The target is the sulfur relay protein TusB/DsrH from Acinetobacter.

Target sequence: MSNSTLFLIQGDYSKAASLLTQLQQMATPQDQIVLMAESILLYAEPALESYTLYILKADTDVLPEVKSLPLNIIDYSEFSNLLLQHTRCISLK

Starting nanobody binder, numbered sequentially: QLQLVESGGGLVQAGGSMRLSCAASRNIDDNAVGWHRQAPGKQRELVAKILLEFAAYADSVKGRFTISRDNTKNTVYLQMNSLKVEDTAVYYCAADDGYSRGEYWGQGTQVTVSS

Backbone model:
């Protein structure tokens, strides 16, 4: 509960290795991740395999095939609930 | 160390408006900042939260309260409209420091809504 963090990942895809390394250093298995903008291209990365991933519906235009995958596609209302439910929220860029 | 100072509280009539400010001692651009309130005899409750440009609100204040930030001033605001007597509380701002997994809290500012 208190050690559950919501991570927002929104860096350029060119920063993917740095962002994933940073995430692996900070995150625990209970933490949850929102992939934003170009970072949704990371959805299939092995480093993210053990986490609950969320993708904003507004960002799915970057990679439309994610809409047909068994992924958590959320709107802004659901995202707002995630922000309220997590005591810790961290943006990685 | 991060220090937070709330201001803007006071007495206001029901139906009125008030804006609270939370001034931070350093840059908080990437920190989640929340406004909490504690009424007498009640537990502290989260009212609104902002991270980057994204804002979220408790159901009890949606449509009446707006959280915003001015990163050039290291300040987060809570605009409170259509105030009700049940909004009477001490309002605190808190910022999350993800690395330490701790929170930093201000001293609070009293908001009193009279009928």
């Amino acid at each position: 509960m208190s050690n559950s963090t919501l991570f927002l990942i929104q860096g350029d895809y060119s920063k993917a290795a740095s962002l994933l390394t940073q995430l692996q250093q900070m995150a625990t298995p209970q933490d949850q991740i929102v992939l934003m903008a170009e970072s949704i291209l990371l959805y299939a990365e092995p480093a993210l395999e053990s986490y609950t991933l969320y993708i904003l519906k507004a960002d799915t235009d970057v990679l439309p095939e994610v809409k047909s995958l068994p992924l958590n596609i959320i709107d802004y209302s659901e995202f707002s609930n995630l922000l309220l439910q997590h005591t810790r929220c961290i943006s990685l860029k | 160390q991060l220090q937070l100072v709330e201001s803007g509280g006071g007495l206001v009539q029901a139906g009125g408006s008030m804006r609270l400010s939370c001034a931070a001692s350093r840059n908080i651009d990437d920190n989640a900042v929340g406004w909490h309130r504690q009424a007498p005899g009640k537990q502290r409750e989260l009212v609104a939260k902002i991270l980057l440009e994204f804002a979220a609100y408790a159901d009890s204040v949606k449509g009446r309260f707006t959280i915003s930030r001015d990163n050039t001033k290291n300040t987060v605001y809570l605009q409170m409209n259509s105030l009700k007597v049940e909004d009477t509380a001490v309002y605190y701002c808190a910022a999350d420091d993800g690395y330490s997994r701790g929170e930093y809290w201000g001293q609070g500012t009293q908001v009193t809504v009279s009928s």

Every structure and outcome here is a computed prediction, not a laboratory measurement.

## Trial 1

Problem: Suppose the swap Y99V enters the binder's CDR3. What happens to binding?

Solution: Probably little changes. Valine gives up tyrosine's packing against target M26 and only grazes target R88, so that packing seems dispensable. The starting design remains the current lead.

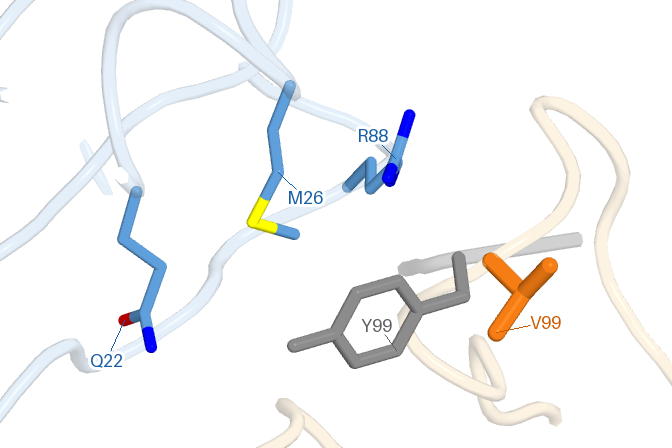
Y99V, with the old side chain gray, the new one orange and target Q22, M26 and R88 blue. The close-ups each come from a single predicted structure, whose polar contacts are dashed; the text counts only contacts that most of the models share.

## Trial 2

Problem: With Y99S, would the binder hold the target more firmly?

Solution: No, its predicted hold is about the same. Small, polar serine also leaves target M26, again suggesting that this position needs no ring.

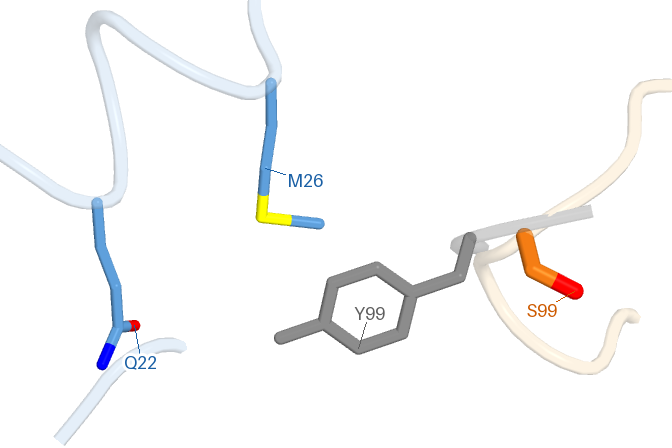
Y99S beside target Q22 and M26.

## Trial 3

Problem: How should a variant combining L52V, F54R and G102A rank against the current lead?

Solution: Below it in predicted binding. In CDR2, R54 hydrogen-bonds to target Y76 but loses phenylalanine's hydrophobic contacts with target L8 and M36, while V52 loosens contact with target S91. Binder position 102 makes no lasting contact either way. No single swap can be blamed.

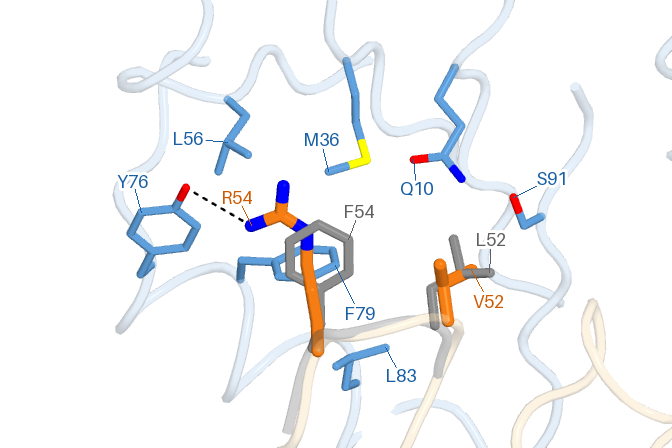
F54R and L52V near target M36, Y76, F79 and S91.

## Trial 4

Problem: Suppose CDR3 receives R101W. How does binding respond?

Solution: It probably weakens. Arginine forms a salt bridge with target D31 and a hydrogen bond with target T5. Tryptophan makes neither, which likely outweighs removing a positive charge near target R88.

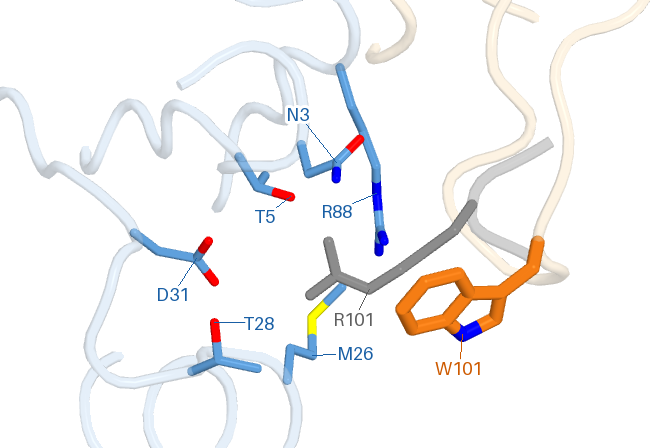
R101W among target T5, D31 and R88.

## Trial 5

Problem: Would A56W in CDR2 give a firmer hold?

Solution: No, a far weaker one is predicted. Alanine nestles against the target's helical S80, L83 and L84. Tryptophan is presumably too bulky there, though the variant cannot be placed reliably.

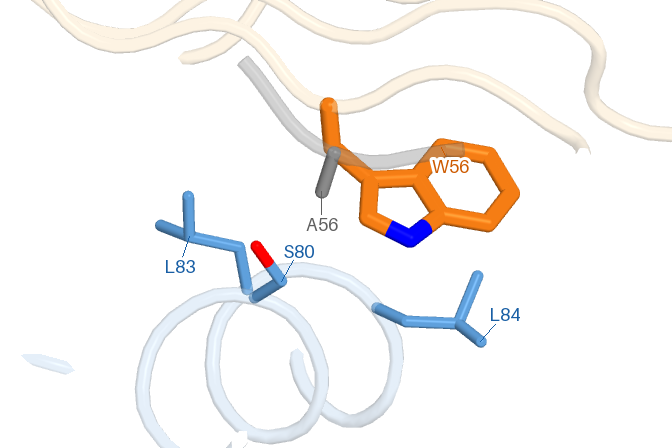
A56W beside target S80, L83 and L84.

## Trial 6

Problem: Where should the CDR3 variant D97G rank against the current lead?

Solution: Above it in predicted binding, so D97G is carried forward. Neither residue touches the target steadily, but the backbone of binder Y99 gains a hydrogen bond to target R88. Glycine's flexibility may help the loop settle.

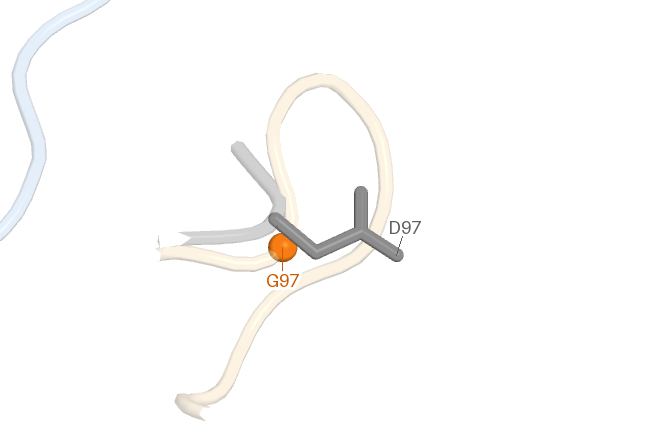
D97G, with no target residue close enough to draw.

## Trial 7

Problem: Suppose F54L is introduced. What becomes of binding?

Solution: It probably weakens greatly. Phenylalanine spans target L8, M36, Y76 and F79, whereas leucine reaches only M36 and F79. Hydrophobicity alone seems insufficient for this broad patch.

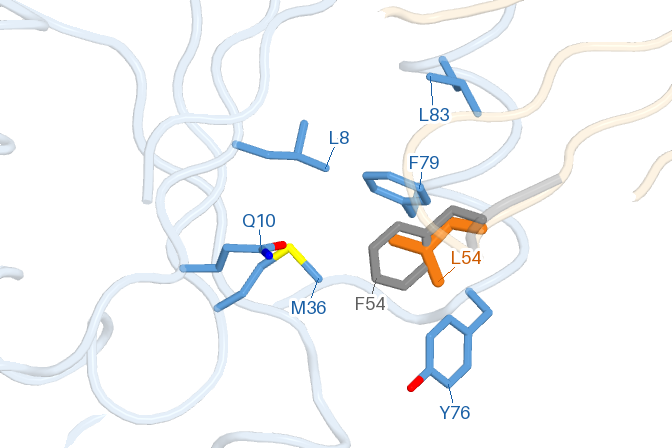
F54L among target L8, M36, Y76 and F79.

## Trial 8

Problem: Would A32I, G98E and R101D together tighten the binder's grip?

Solution: No, the predicted grip is much weaker. In the current lead, binder A32 brushes target C89, while G98's backbone hydrogen-bonds to target R88 and R101 lies near that same arginine. The variant has no trustworthy modelled position, so crowding and added negative charge remain guesses.

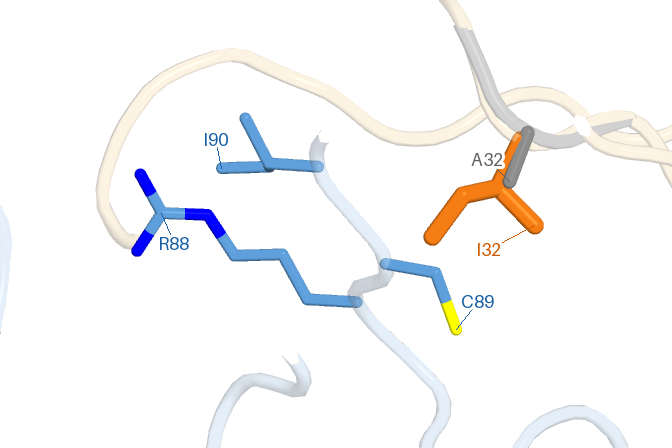
A32I, laid onto the earlier design's pose, near target R88, C89 and I90.

## Trial 9

Problem: How should A55G in CDR2 compare with the current lead?

Solution: Level in predicted binding. A faint contact with target S80 gives way to a backbone hydrogen bond to target Y76, and binder D30 pairs backbones with target S91. These bonds bring no evident benefit, and A55 stays.

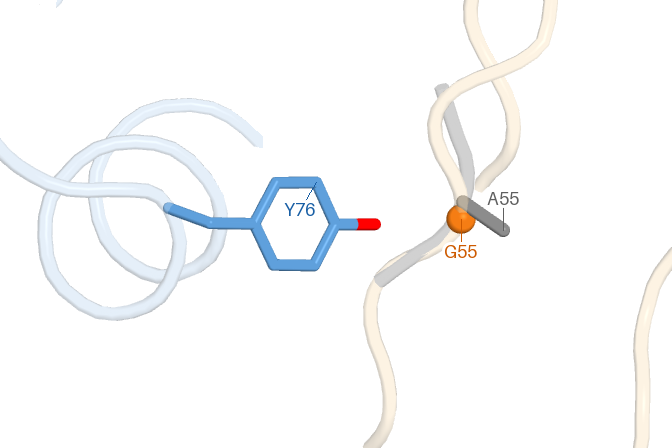
A55G beside target Y76.

## Trial 10

Problem: Suppose CDR3 takes D96E. What happens to binding?

Solution: It likely weakens. Glutamate still rests against target R88 but loses the hydrogen bond to target C89's backbone, suggesting that length matters. Contacts from binder F54 to target L8 and binder Y99 to target R88 also disappear.

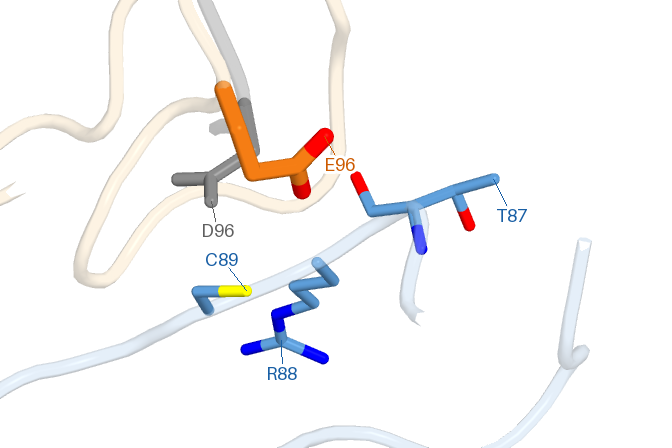
D96E near target T87, R88 and C89.

## Trial 11

Problem: With D30E, D96L and R101Q, would the binder hold on more firmly?

Solution: No, less firmly, the prediction says. Binder position 30 loses its salt bridge to target K93, position 96 loses its bond to target C89, and Q101 merely skims target M26. Two CDR3 backbone bonds to target R88 also vanish. Each swap's share is unknown.

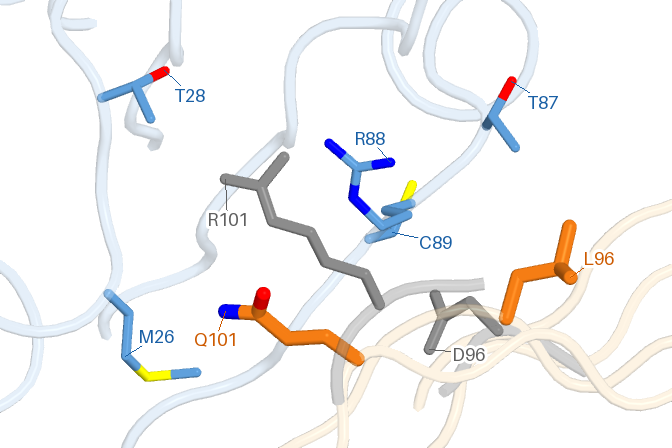
D96L and R101Q near target M26, T87, R88 and C89.

## Trial 12

Problem: Where should L51I in CDR2 rank?

Solution: Level with the current lead in predicted binding, so L51 stays. Similarly sized isoleucine covers the same target residues, L8, L83 and C89. Binder Y99 loses its bond to target R88 without apparent cost.

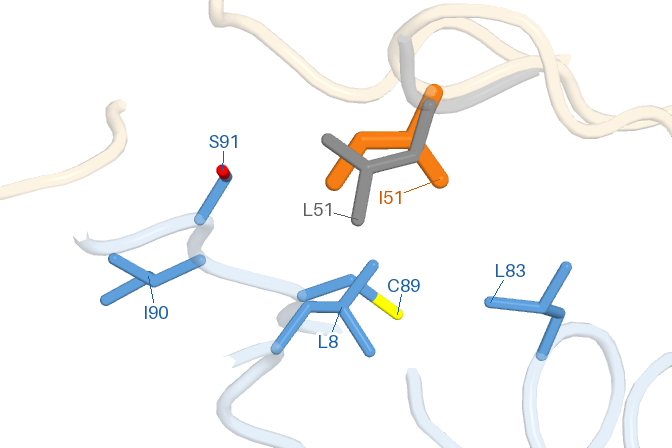
L51I among target L8, L83 and C89.

## Trial 13

Problem: Suppose D30N, L52A and G98A arrive together. How does binding respond?

Solution: It likely improves, and all three join the current lead. Binder N30 trades the salt bridge with target K93 for backbone pairing with target S91. Binder A52 only grazes S91, where leucine packs. Binder A98 retains the backbone bond to target R88, though Y99 loses its own.

Elsewhere, binder A32 pairs backbones with target C89, and binder L51 reaches target I90 and S91. A closer fit along this strand may explain the gain, but no swap earns individual credit.

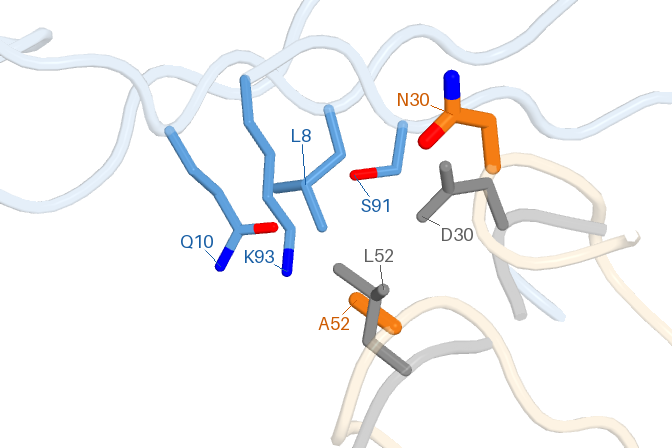
L52A and D30N near target L8, Q10, S91 and K93.

## Trial 14

Problem: Would F54M strengthen the binder's hold?

Solution: No, a weaker hold is expected. Methionine keeps target Y76 and F79 but misses L8 and M36, and binder E53 loses its hydrogen bond to target Q10. A flexible chain apparently cannot match the flat ring.

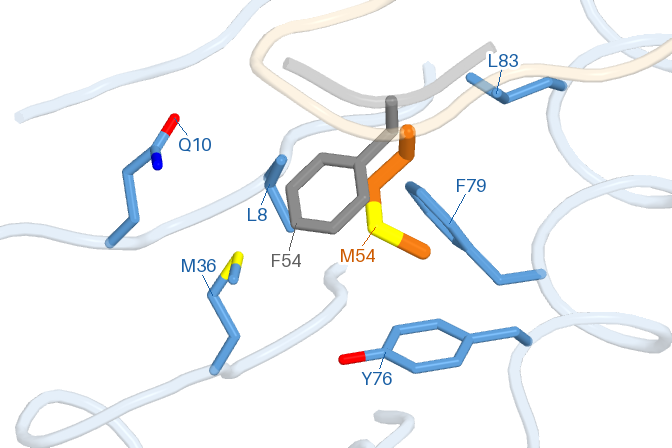
F54M among target L8, Q10, M36, Y76 and F79.

## Trial 15

Problem: How should A32G in CDR1 rank against the current lead?

Solution: Far above it in predicted binding, and the swap is kept. Glycine preserves backbone pairing with target C89 while shedding alanine's packing there. Binder K49 now leans on C89, abandoning target L83 and H86. Removing the methyl may ease the fit, but the contacts do not explain so large a gain.

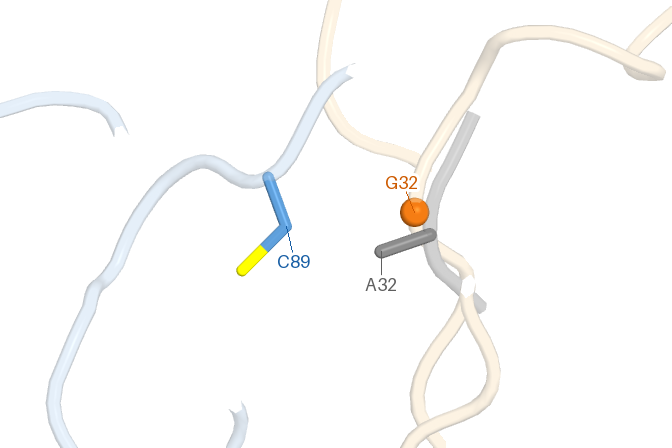
A32G beside target C89.

## Trial 16

Problem: Suppose CDR1 receives N30T. What becomes of binding?

Solution: Probably little changes, so N30 stays. Threonine preserves backbone pairing with target S91 but lacks asparagine's side-chain bond to it. A new salt bridge from binder E53 to target K93 may compensate.

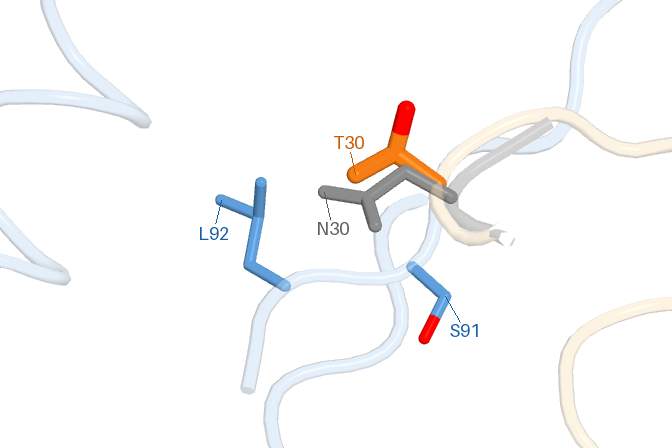
N30T beside target S91 and L92.

## Trial 17

Problem: With A98Y, would the binder grip more firmly?

Solution: No, the expected grip is about the same, and A98 stays. Tyrosine keeps the backbone bond to target R88 and adds packing against target M26 and I90. However, binder Y99 loses M26, perhaps cancelling the benefit.

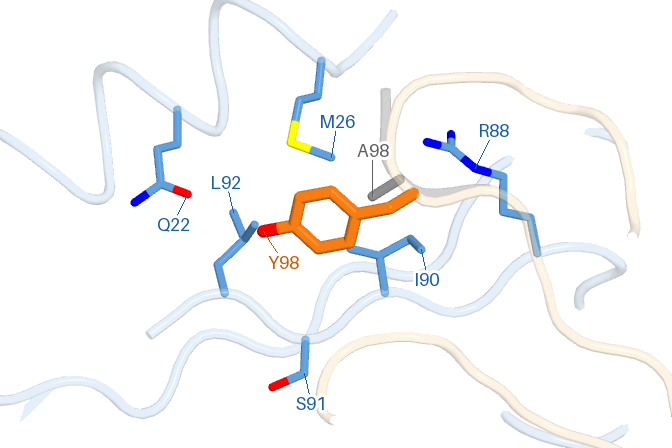
A98Y near target M26, R88 and I90.

## Trial 18

Problem: Where should L51F stand against the current lead?

Solution: Far below it in predicted binding. Both residues touch target L8, L83, C89, I90 and S91, and binder K49 even regains its bond to target H86's backbone. The contacts leave the drop unexplained, though the ring may fit awkwardly.

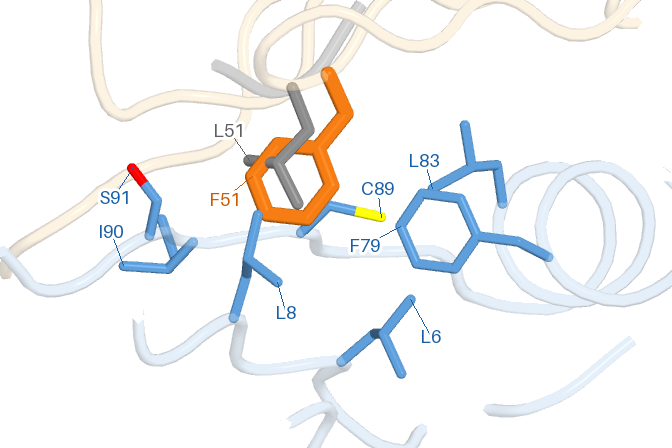
L51F among target L8, L83, C89, I90 and S91.

## What the predictions favor

The best design carries D30N, A32G, L52A, D97G and G98A, and is predicted to bind far better than the start.

Final sequence: QLQLVESGGGLVQAGGSMRLSCAASRNIDNNGVGWHRQAPGKQRELVAKILAEFAAYADSVKGRFTISRDNTKNTVYLQMNSLKVEDTAVYYCAADGAYSRGEYWGQGTQVTVSS

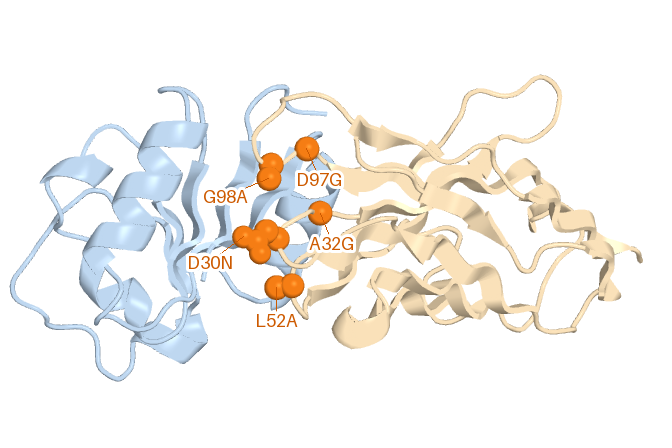
The final complex, with the target pale blue, the binder pale orange and changed side chains as orange spheres.

The predictions favor a closely fitted hydrophobic CDR2. Binder position 54 suits phenylalanine, spanning target L8, M36, Y76 and F79. Position 51 suits leucine or isoleucine, and position 56 a small alanine against the target helix.

Along the target strand from R88 to S91, they favor backbone hydrogen bonds from binder positions 30, 32, 97 and 98, with glycine at 32 and 97. Binder D96 supplies a short side chain that bonds to target C89's backbone, and binder R101 a positive partner for target D31. Binder positions 30, 55, 98 and 99 tolerate some variety.

The predictions discourage large rings at binder positions 51, 56 and 101, a longer acid at 96, and giving up the ring at 54.